# Redesigning a Nanobody Against a DUF2383 Domain Protein, Swap by Swap

Our target was a DUF2383 domain-containing protein from the bacterium *Hymenobacter roseosalivarius*, and our binder was a nanobody, a single antibody domain of 125 residues. These were the two sequences we started from, numbered straight along each chain rather than by an antibody scheme.

Target: MHCQPFPRAAVCYTGLTRPPLSDSFPLLLNAMATENNDGTASLQELLLFVNDRIEGYKKAVEESKDHEMQGYYKQLVSQSQQFANELNAYLRKQGEDPETGTTLKGKLYRGWTDAKALLTATDEKAILSSNVYGEEWALKAYQDALDDHHLPASIRPAVERQFHISEKTYKKLKKLEHST

Starting binder: QVQLVESGGGSVQAGGSLRLSCAASGTDLDVTVFGWFRQAPGKEREGVAALLPGLGFTYYADSVKGRFTVSLDNAKNTVYLQMNSLKPEDTALYYCAARDVLSGRYSGRGGFDYWGQGTQVTVSA

Co-folded model of the target and the binder:
Amino acid sequence: MHCQPFPRAAVCYTGLTRPPLSDSFPLLLNAMATENNDGTASLQELLLFVNDRIEGYKKAVEESKDHEMQGYYKQLVSQSQQFANELNAYLRKQGEDPETGTTLKGKLYRGWTDAKALLTATDEKAILSSNVYGEEWALKAYQDALDDHHLPASIRPAVERQFHISEKTYKKLKKLEHST
Amino acid sequence: QVQLVESGGGSVQAGGSLRLSCAASGTDLDVTVFGWFRQAPGKEREGVAALLPGLGFTYYADSVKGRFTVSLDNAKNTVYLQMNSLKPEDTALYYCAARDVLSGRYSGRGGFDYWGQGTQVTVSA
């Protein structure tokens, strides 16, 4: 079985199993059962969320009116770019193109925050809350990659390190959100 | 072309309820932010609520939190504003508005592109 990466998800099926459906209740689609034999699909999926981090913190830099917080968000843009660069360097070694796209969810979220700003003033707490939310999704993406047994062993230490750094970032953002 | 058609306005006594409807066509609801705005005579238009169906996000202005609820009926392509415990200060012309957040016409901050004609809500003491 061979998989192709997609902007929103890597999709690879040995077979799509439809669950039995009730008329009134949505059912989850069958879980993705397999990955391609080059082992990079999980990494490409993770990169979509890392690229969402880049865009989210860039947006935080633009929106923040607090000079100290802007500096911190700029550091997080740089940190996230370095994460993406490390993962894309691995993809390049495997003969793959770099992943530069973002998730549909991330695009919708950023559009939501733009639209919400038309209804109310954005303050620093709102910016922090938005980035706490985005960081939760990034942490889930890191965990999903690490739990995928198809993730190549040679990149796993880098993914683990990035995950732990992101956990520390999340905790700091939560503390700042609480004190704001 | 996105079109928005509002209905459900009217007069009620304070403490009453109304449900406004906004029938939407020409857009993918999951990638569209819907906003409810209101404008009282002599005042600037203000946002009161918003909904992004694709992520299930809602927003409510402080003046209406706990009293107003936005919702969606996917089968009817209709966004609702349920207004409970109405007060005279809720009297206004209410507008539905929409913004497709993936359209490519906006690269950042912008206004809502599509607006309904408005429906009057009058709350008597």

Every structure and every verdict on binding here was computed, not measured at the bench.

## The site

The starting nanobody was modelled against a helical stretch of the target running from L104 to L119. Its greasy side was formed by L108, W112, A115 and L119, with Y109 and Y133 nearby. Charged target residues were mixed in: K105, K107, R110, D114 and K116.

The binder met that surface mostly with hydrophobic side chains. V31 and V33 came from CDR1, A50, L52, L55, F57 and Y59 from CDR2, and V101, L102 and F112 from CDR3. F37, in the framework, packed on target L119. Each step below was compared with the parent sequence, meaning the best design up to that point.

## V33Q with R109H

The first step swapped V33 in CDR1 to glutamine and R109 in CDR3 to histidine, and the modelled interaction got much weaker. In the parent sequence, V33 packed against target W112 and A115, while R109 only grazed target D114. With both swaps in place, the model could not settle on a reliable placement, so there were no new contacts to read. Glutamine's polarity probably suited that greasy patch poorly, though the pair was never separated. The parent sequence stayed as it was.

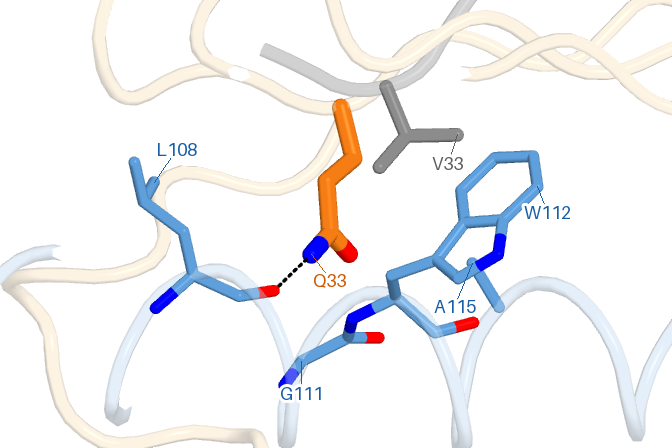
V33Q, with the old side chain in gray, the new one in orange and target residues L108, G111, W112 and A115 in blue. The close-ups each come from a single predicted structure, whose polar contacts are dashed; the description keeps to bonds found in a majority of the models.

## G108Y with R109W

Next, two neighbors in CDR3 changed together, G108 to tyrosine and R109 to tryptophan. The modelled interaction again became much weaker. Both original residues had touched target D114 only lightly, and the variant gave no dependable pose. One plausible reading is that two large aromatic rings were hard to fit here, but the step could not say which one mattered more. Neither swap was kept.

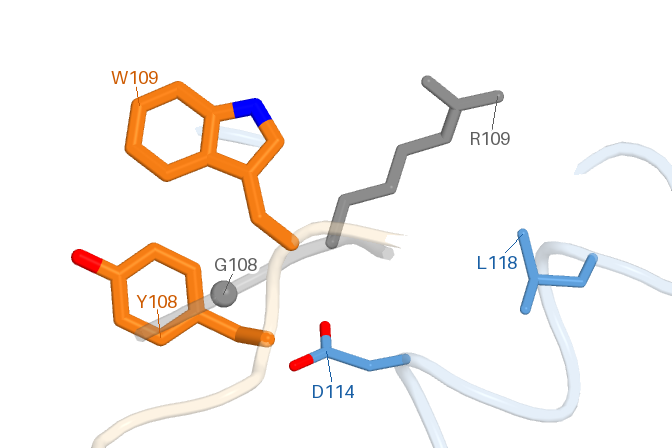
R109W and G108Y laid onto the earlier design's pose, with target residues D114 and L118.

## G54A

This step made one small swap in CDR2, G54 to alanine, and the modelled interaction weakened. G54 had no steady contact with the target beforehand, and the variant's placement was too uncertain to interpret. The contacts therefore don't explain the result. The parent sequence kept its glycine.

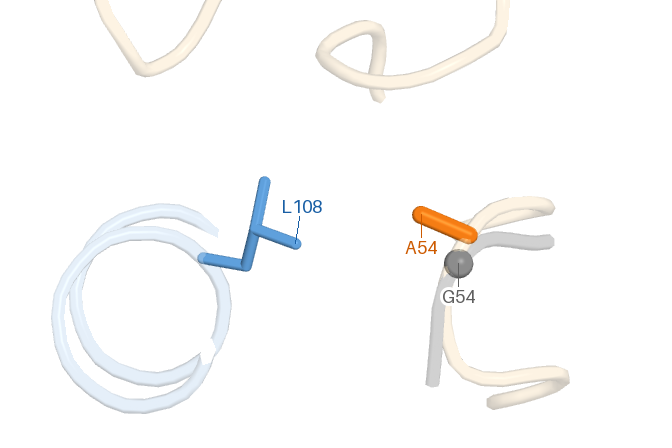
G54A, with target residue L108.

## D30W, G108H and G110V

Three swaps came at once: D30 to tryptophan in CDR1, and G108 to histidine and G110 to valine in CDR3. Together they left the modelled interaction much weaker. The originals had been light touches only, D30 on target L108, G108 on D114 and G110 on L118. No trustworthy pose emerged for the trio. Added bulk at all three positions may have crowded the interface, but the blame can't be divided. All three were dropped.

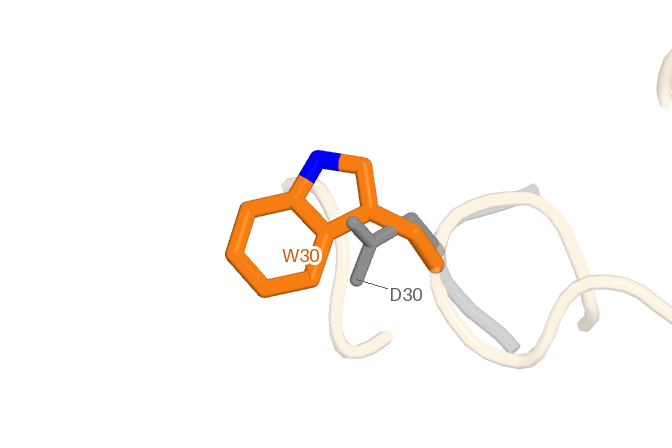
D30W laid onto the earlier design's pose, where no target residue is close enough to be drawn.

## F57S

Here F57 in CDR2 became serine, with nothing else changed, and the modelled interaction came out weaker. F57 had packed on three aromatic target residues, Y109, W112 and Y133. The model offered no firm position for the serine variant. A small polar side chain probably could not replace the broad hydrophobic surface of a phenylalanine. The parent sequence held on to F57.

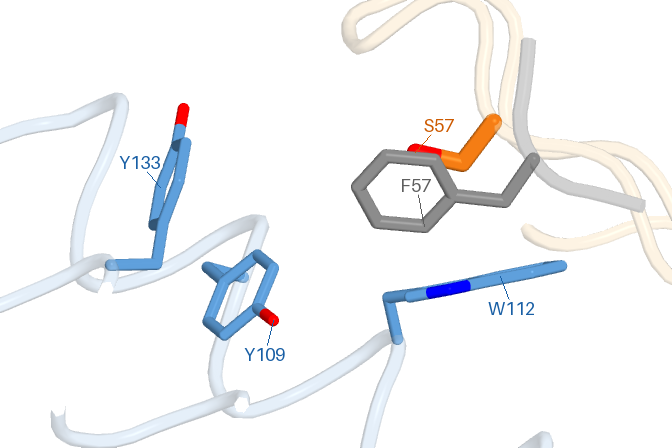
F57S, with target residues Y109, W112 and Y133.

## L55I with V101T

L55 in CDR2 was swapped to isoleucine and V101 in CDR3 to threonine, and the modelled interaction turned much weaker. L55 had rested on target K105, L108 and Y109, and V101 on L108 and G111. Once more the variant's pose was unreliable. Isoleucine is about as hydrophobic as leucine, so threonine's polarity may have been the larger problem, but this step didn't isolate it. Both swaps were set aside.

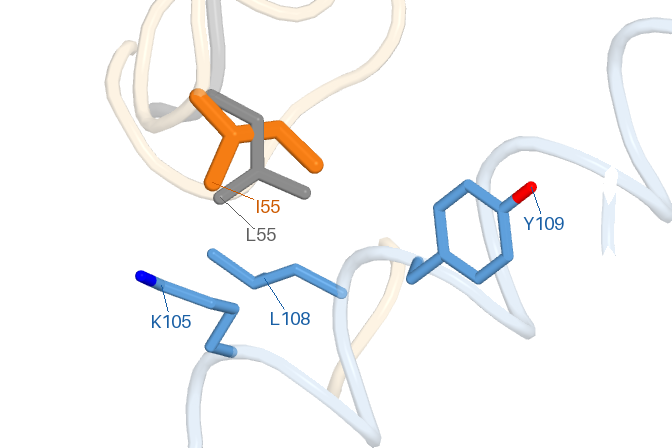
L55I laid onto the earlier design's pose, with target residues K105, L108 and Y109.

## L52P, F57S and R99K

This step combined L52 to proline and F57 to serine, both in CDR2, with R99 to lysine in CDR3. The modelled interaction fell off heavily, ending much weaker. L52 had packed on target L108 and W112, F57 on Y109, W112 and Y133, and R99 had brushed D114 and L118. No contacts could be read from the variant. F57S had already weakened the interaction alone, so it probably contributed, while the shares of the other two remain unknown. The parent sequence was unchanged.

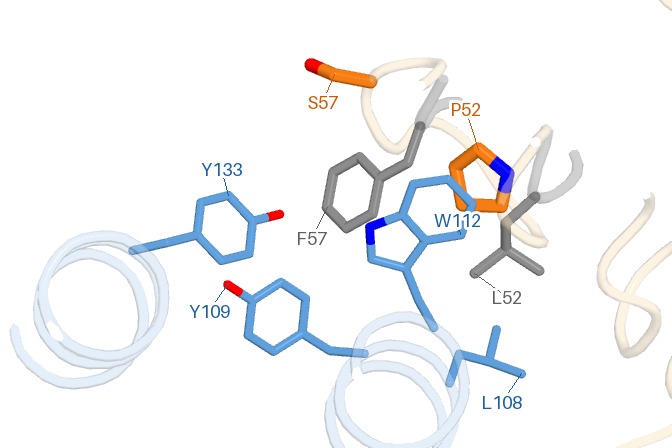
L52P and F57S laid onto the earlier design's pose, with target residues L108, Y109, W112 and Y133.

## A50V

A50, in CDR2, was swapped to valine, and the modelled interaction got stronger. The alanine had packed on target W112 and L119; the valine packed on both and added A115. The pose shifted, and there was a price: V33 lost its contacts with W112 and A115, and F37 lost L119. The larger hydrophobic side chain probably filled this greasy spot better. A50V was carried forward into a new parent sequence.

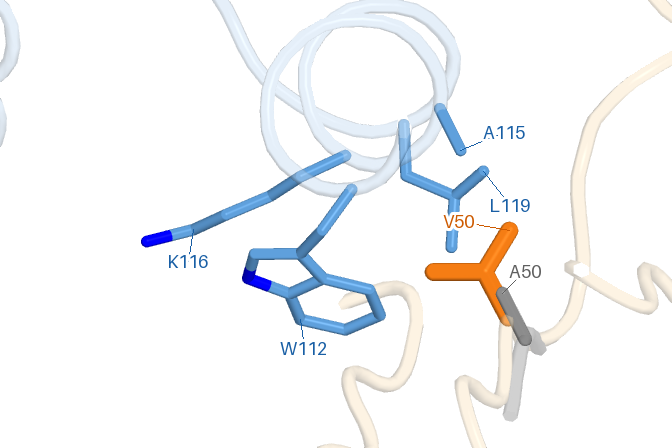
A50V, with the old binder laid onto the new pose and target residues W112, A115, K116 and L119.

## F112V

At the far end of CDR3, F112 became valine, and the modelled interaction stayed about level. F112 had packed on target A115 and L118, whereas the valine made no steady contact. The pose moved, and V33 picked up packing on A115. That gain may have offset the loss. With no clear advantage, the swap wasn't adopted.

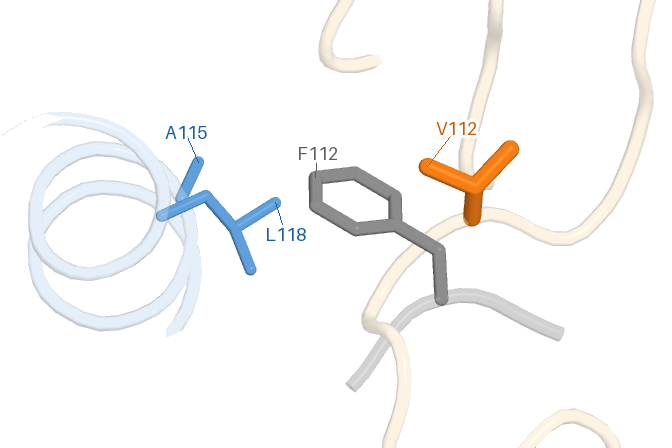
F112V, with target residues A115 and L118.

## L52A with G54A

Two CDR2 residues became alanine together, L52 and G54, and the modelled interaction grew stronger. L52 had packed on target L108 and W112; A52 kept only W112. G54 had grazed L21, and A54 grazed L108 instead. As the pose shifted, V31 gained packing on L104, and V33 gained G111 and W112. Trimming the leucine may have let CDR1 settle closer. G54A alone had weakened the original design, so its effect seems to depend on its surroundings, and the credit belongs to the pair. Both swaps joined the parent sequence.

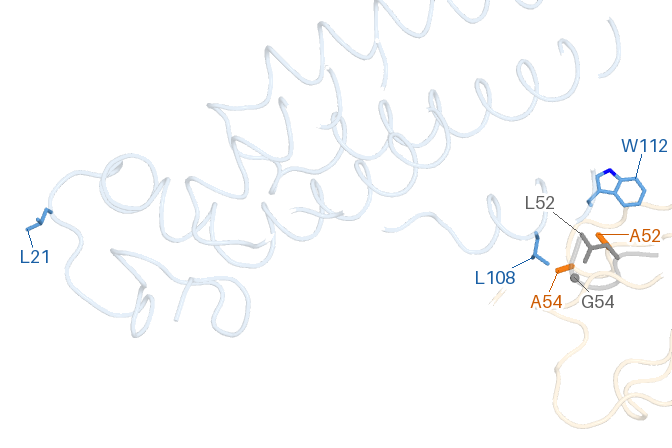
G54A and L52A, with target residues L21, L108 and W112.

## R105D, Y106K and S107T

Three consecutive CDR3 residues changed: R105 to aspartate, Y106 to lysine and S107 to threonine. The modelled interaction became stronger. None of the three had held a steady contact before, and D105 still had none. K106, however, formed a salt bridge with target E55, and its backbone hydrogen-bonded to T102. T107 packed on E55, with a backbone hydrogen bond to R110. Binder R109 also gained packing on K59, R110 and D114, while R99 lost a salt bridge with D114. The opposite charges of K106 and E55 probably helped, though the trio was never split. All three swaps were carried forward.

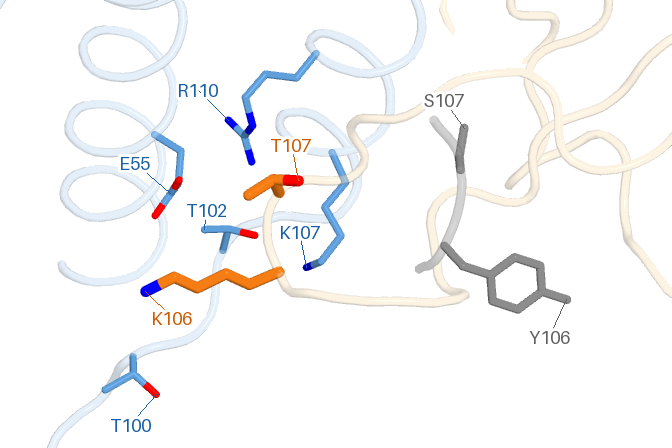
Y106K and S107T, with the old binder laid onto the new pose and target residues E55, T100, T102, K107 and R110.

## V31T, V50A and F57S

This step swapped V31 in CDR1 to threonine, and in CDR2 returned V50 to alanine and turned F57 to serine. The modelled interaction was much weaker. T31 still packed on target L104, but A50 lost A115, and S57 kept only W112, without Y109 or Y133. K106 lost both its salt bridge to E55 and its backbone bond to T102, and T107 lost its backbone bond to R110. New contacts appeared too: A54 on L108, L55 on W112, and an R99 salt bridge with D114. They evidently didn't compensate for the reduced hydrophobic cover, which is the likeliest cause. The parent sequence stood.

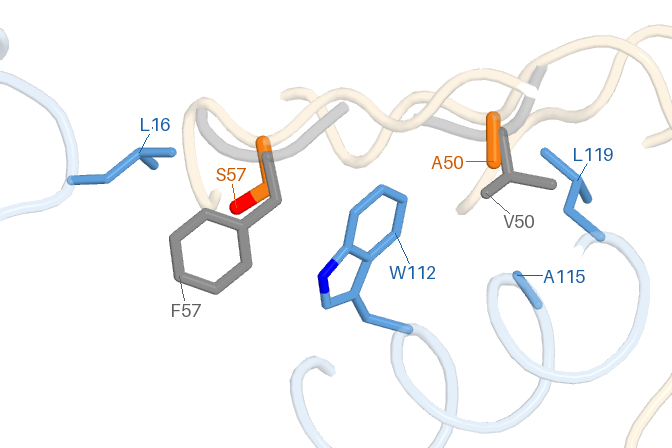
V50A and F57S, with the old binder laid onto the new pose and target residues L16, W112, A115 and L119.

## V31L with T58D

V31 became leucine and T58, in CDR2, became aspartate, and the modelled interaction weakened. The swapped positions themselves looked almost unchanged: L31 still packed on target L104, and D58 still grazed W112. Elsewhere the pose shifted. R99 gained a salt bridge with D114, and D105 gained one with R110 plus a hydrogen bond to T102. Against that, L102 lost L104, and K106 lost both E55 and T102. A charged aspartate beside W112 may have been unwelcome, but the pair was tested only together. Neither swap was retained.

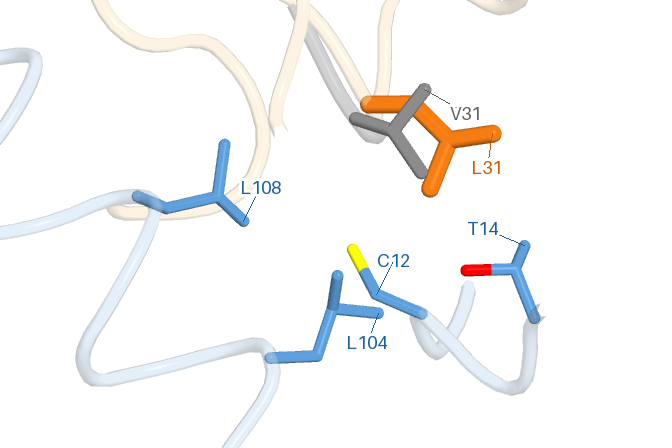
V31L, with the old binder laid onto the new pose and target residues C12, T14, L104 and L108.

## Y59S with R109E

Y59 in CDR2 went to serine and R109 in CDR3 to glutamate, leaving the modelled interaction weaker. Y59 had packed on target W112, K116, L119 and T120; S59 kept only W112. R109 had formed salt bridges with E62 and D114, despite sitting close to the like-charged K59. E109 made no steady contact, and K106 lost its salt bridge with E55. Glutamate shares the negative charge of E62 and D114, which probably counted against it, though Y59S may have done harm as well. The parent sequence kept both original residues.

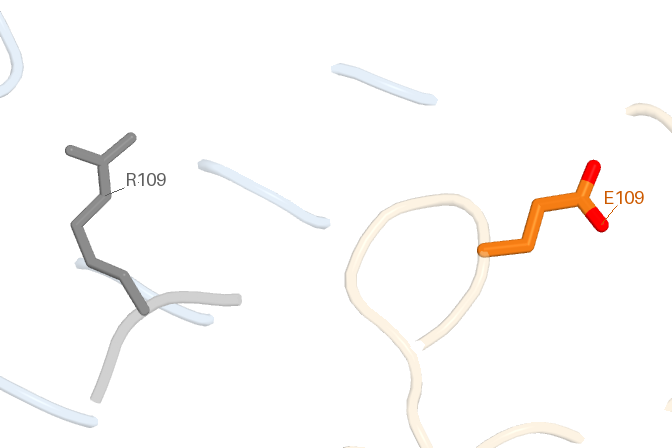
R109E, with the old binder laid onto the new pose and no target residue close enough to be drawn.

## L55T

L55 in CDR2 was swapped on its own to threonine, and the modelled interaction got weaker. L55 had packed on target L108 and Y109, and T55 kept only L108. The pose shifted: V50 gained K116, but A52 lost W112, L102 lost L104, and K106 lost its backbone bond to T102. The smaller, more polar threonine probably gave less hydrophobic cover. L55 remained in place.

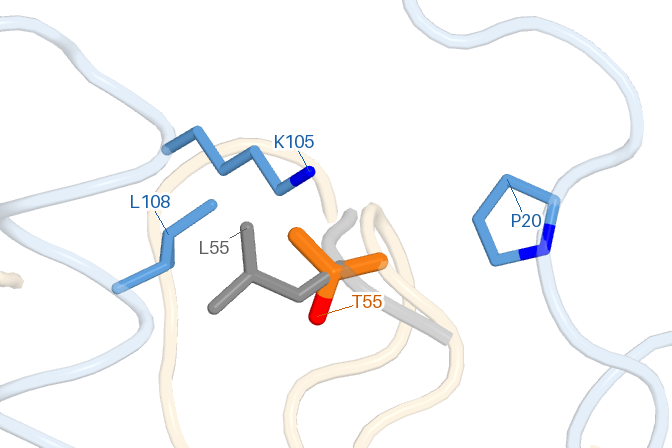
L55T, with the old binder laid onto the new pose and target residues P20, K105 and L108.

## The best design

The strongest predicted binder was the parent sequence built in the R105D, Y106K and S107T step. It also carried A50V, L52A and G54A, and its modelled interaction was much stronger than the starting design's.

Best binder: QVQLVESGGGSVQAGGSLRLSCAASGTDLDVTVFGWFRQAPGKEREGVAVLAPALGFTYYADSVKGRFTVSLDNAKNTVYLQMNSLKPEDTALYYCAARDVLSGDKTGRGGFDYWGQGTQVTVSA

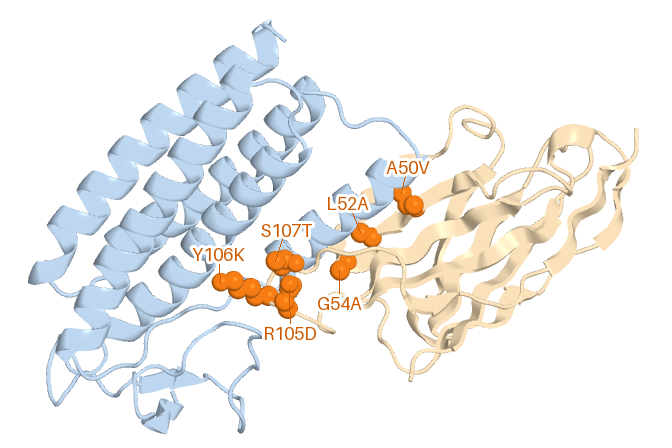
The whole final complex, with the target in pale blue, the binder in pale orange and the side chains that differ from the start as orange spheres.

## What this target wants from a binder

The predictions favored a hydrophobic CDR2 over target W112 and its neighbors. The clearest evidence came from single swaps: valine beat alanine at position 50, phenylalanine beat serine at 57, and leucine beat threonine at 55. Tyrosine at 59 had broad contacts worth keeping, though its loss was tested only alongside R109E. Small residues at 52 and 54 worked as a pair, but G54A alone did not help the original design.

In CDR1, V31 and V33 suited the greasy surface, though their replacements were tried only in combinations. In CDR3, the predictions favored a positive charge at 106, facing target E55, and at 109, near E62 and D114. Both lessons rest on grouped swaps. Position 112 looked more forgiving, since valine there did about as well as phenylalanine.

As for what to avoid, the predictions spoke against small polar residues at 55 and 57. More tentatively, they disfavored a negative charge at 109 and larger side chains at glycines 108 and 110. Whether any of these designs truly binds is still unknown.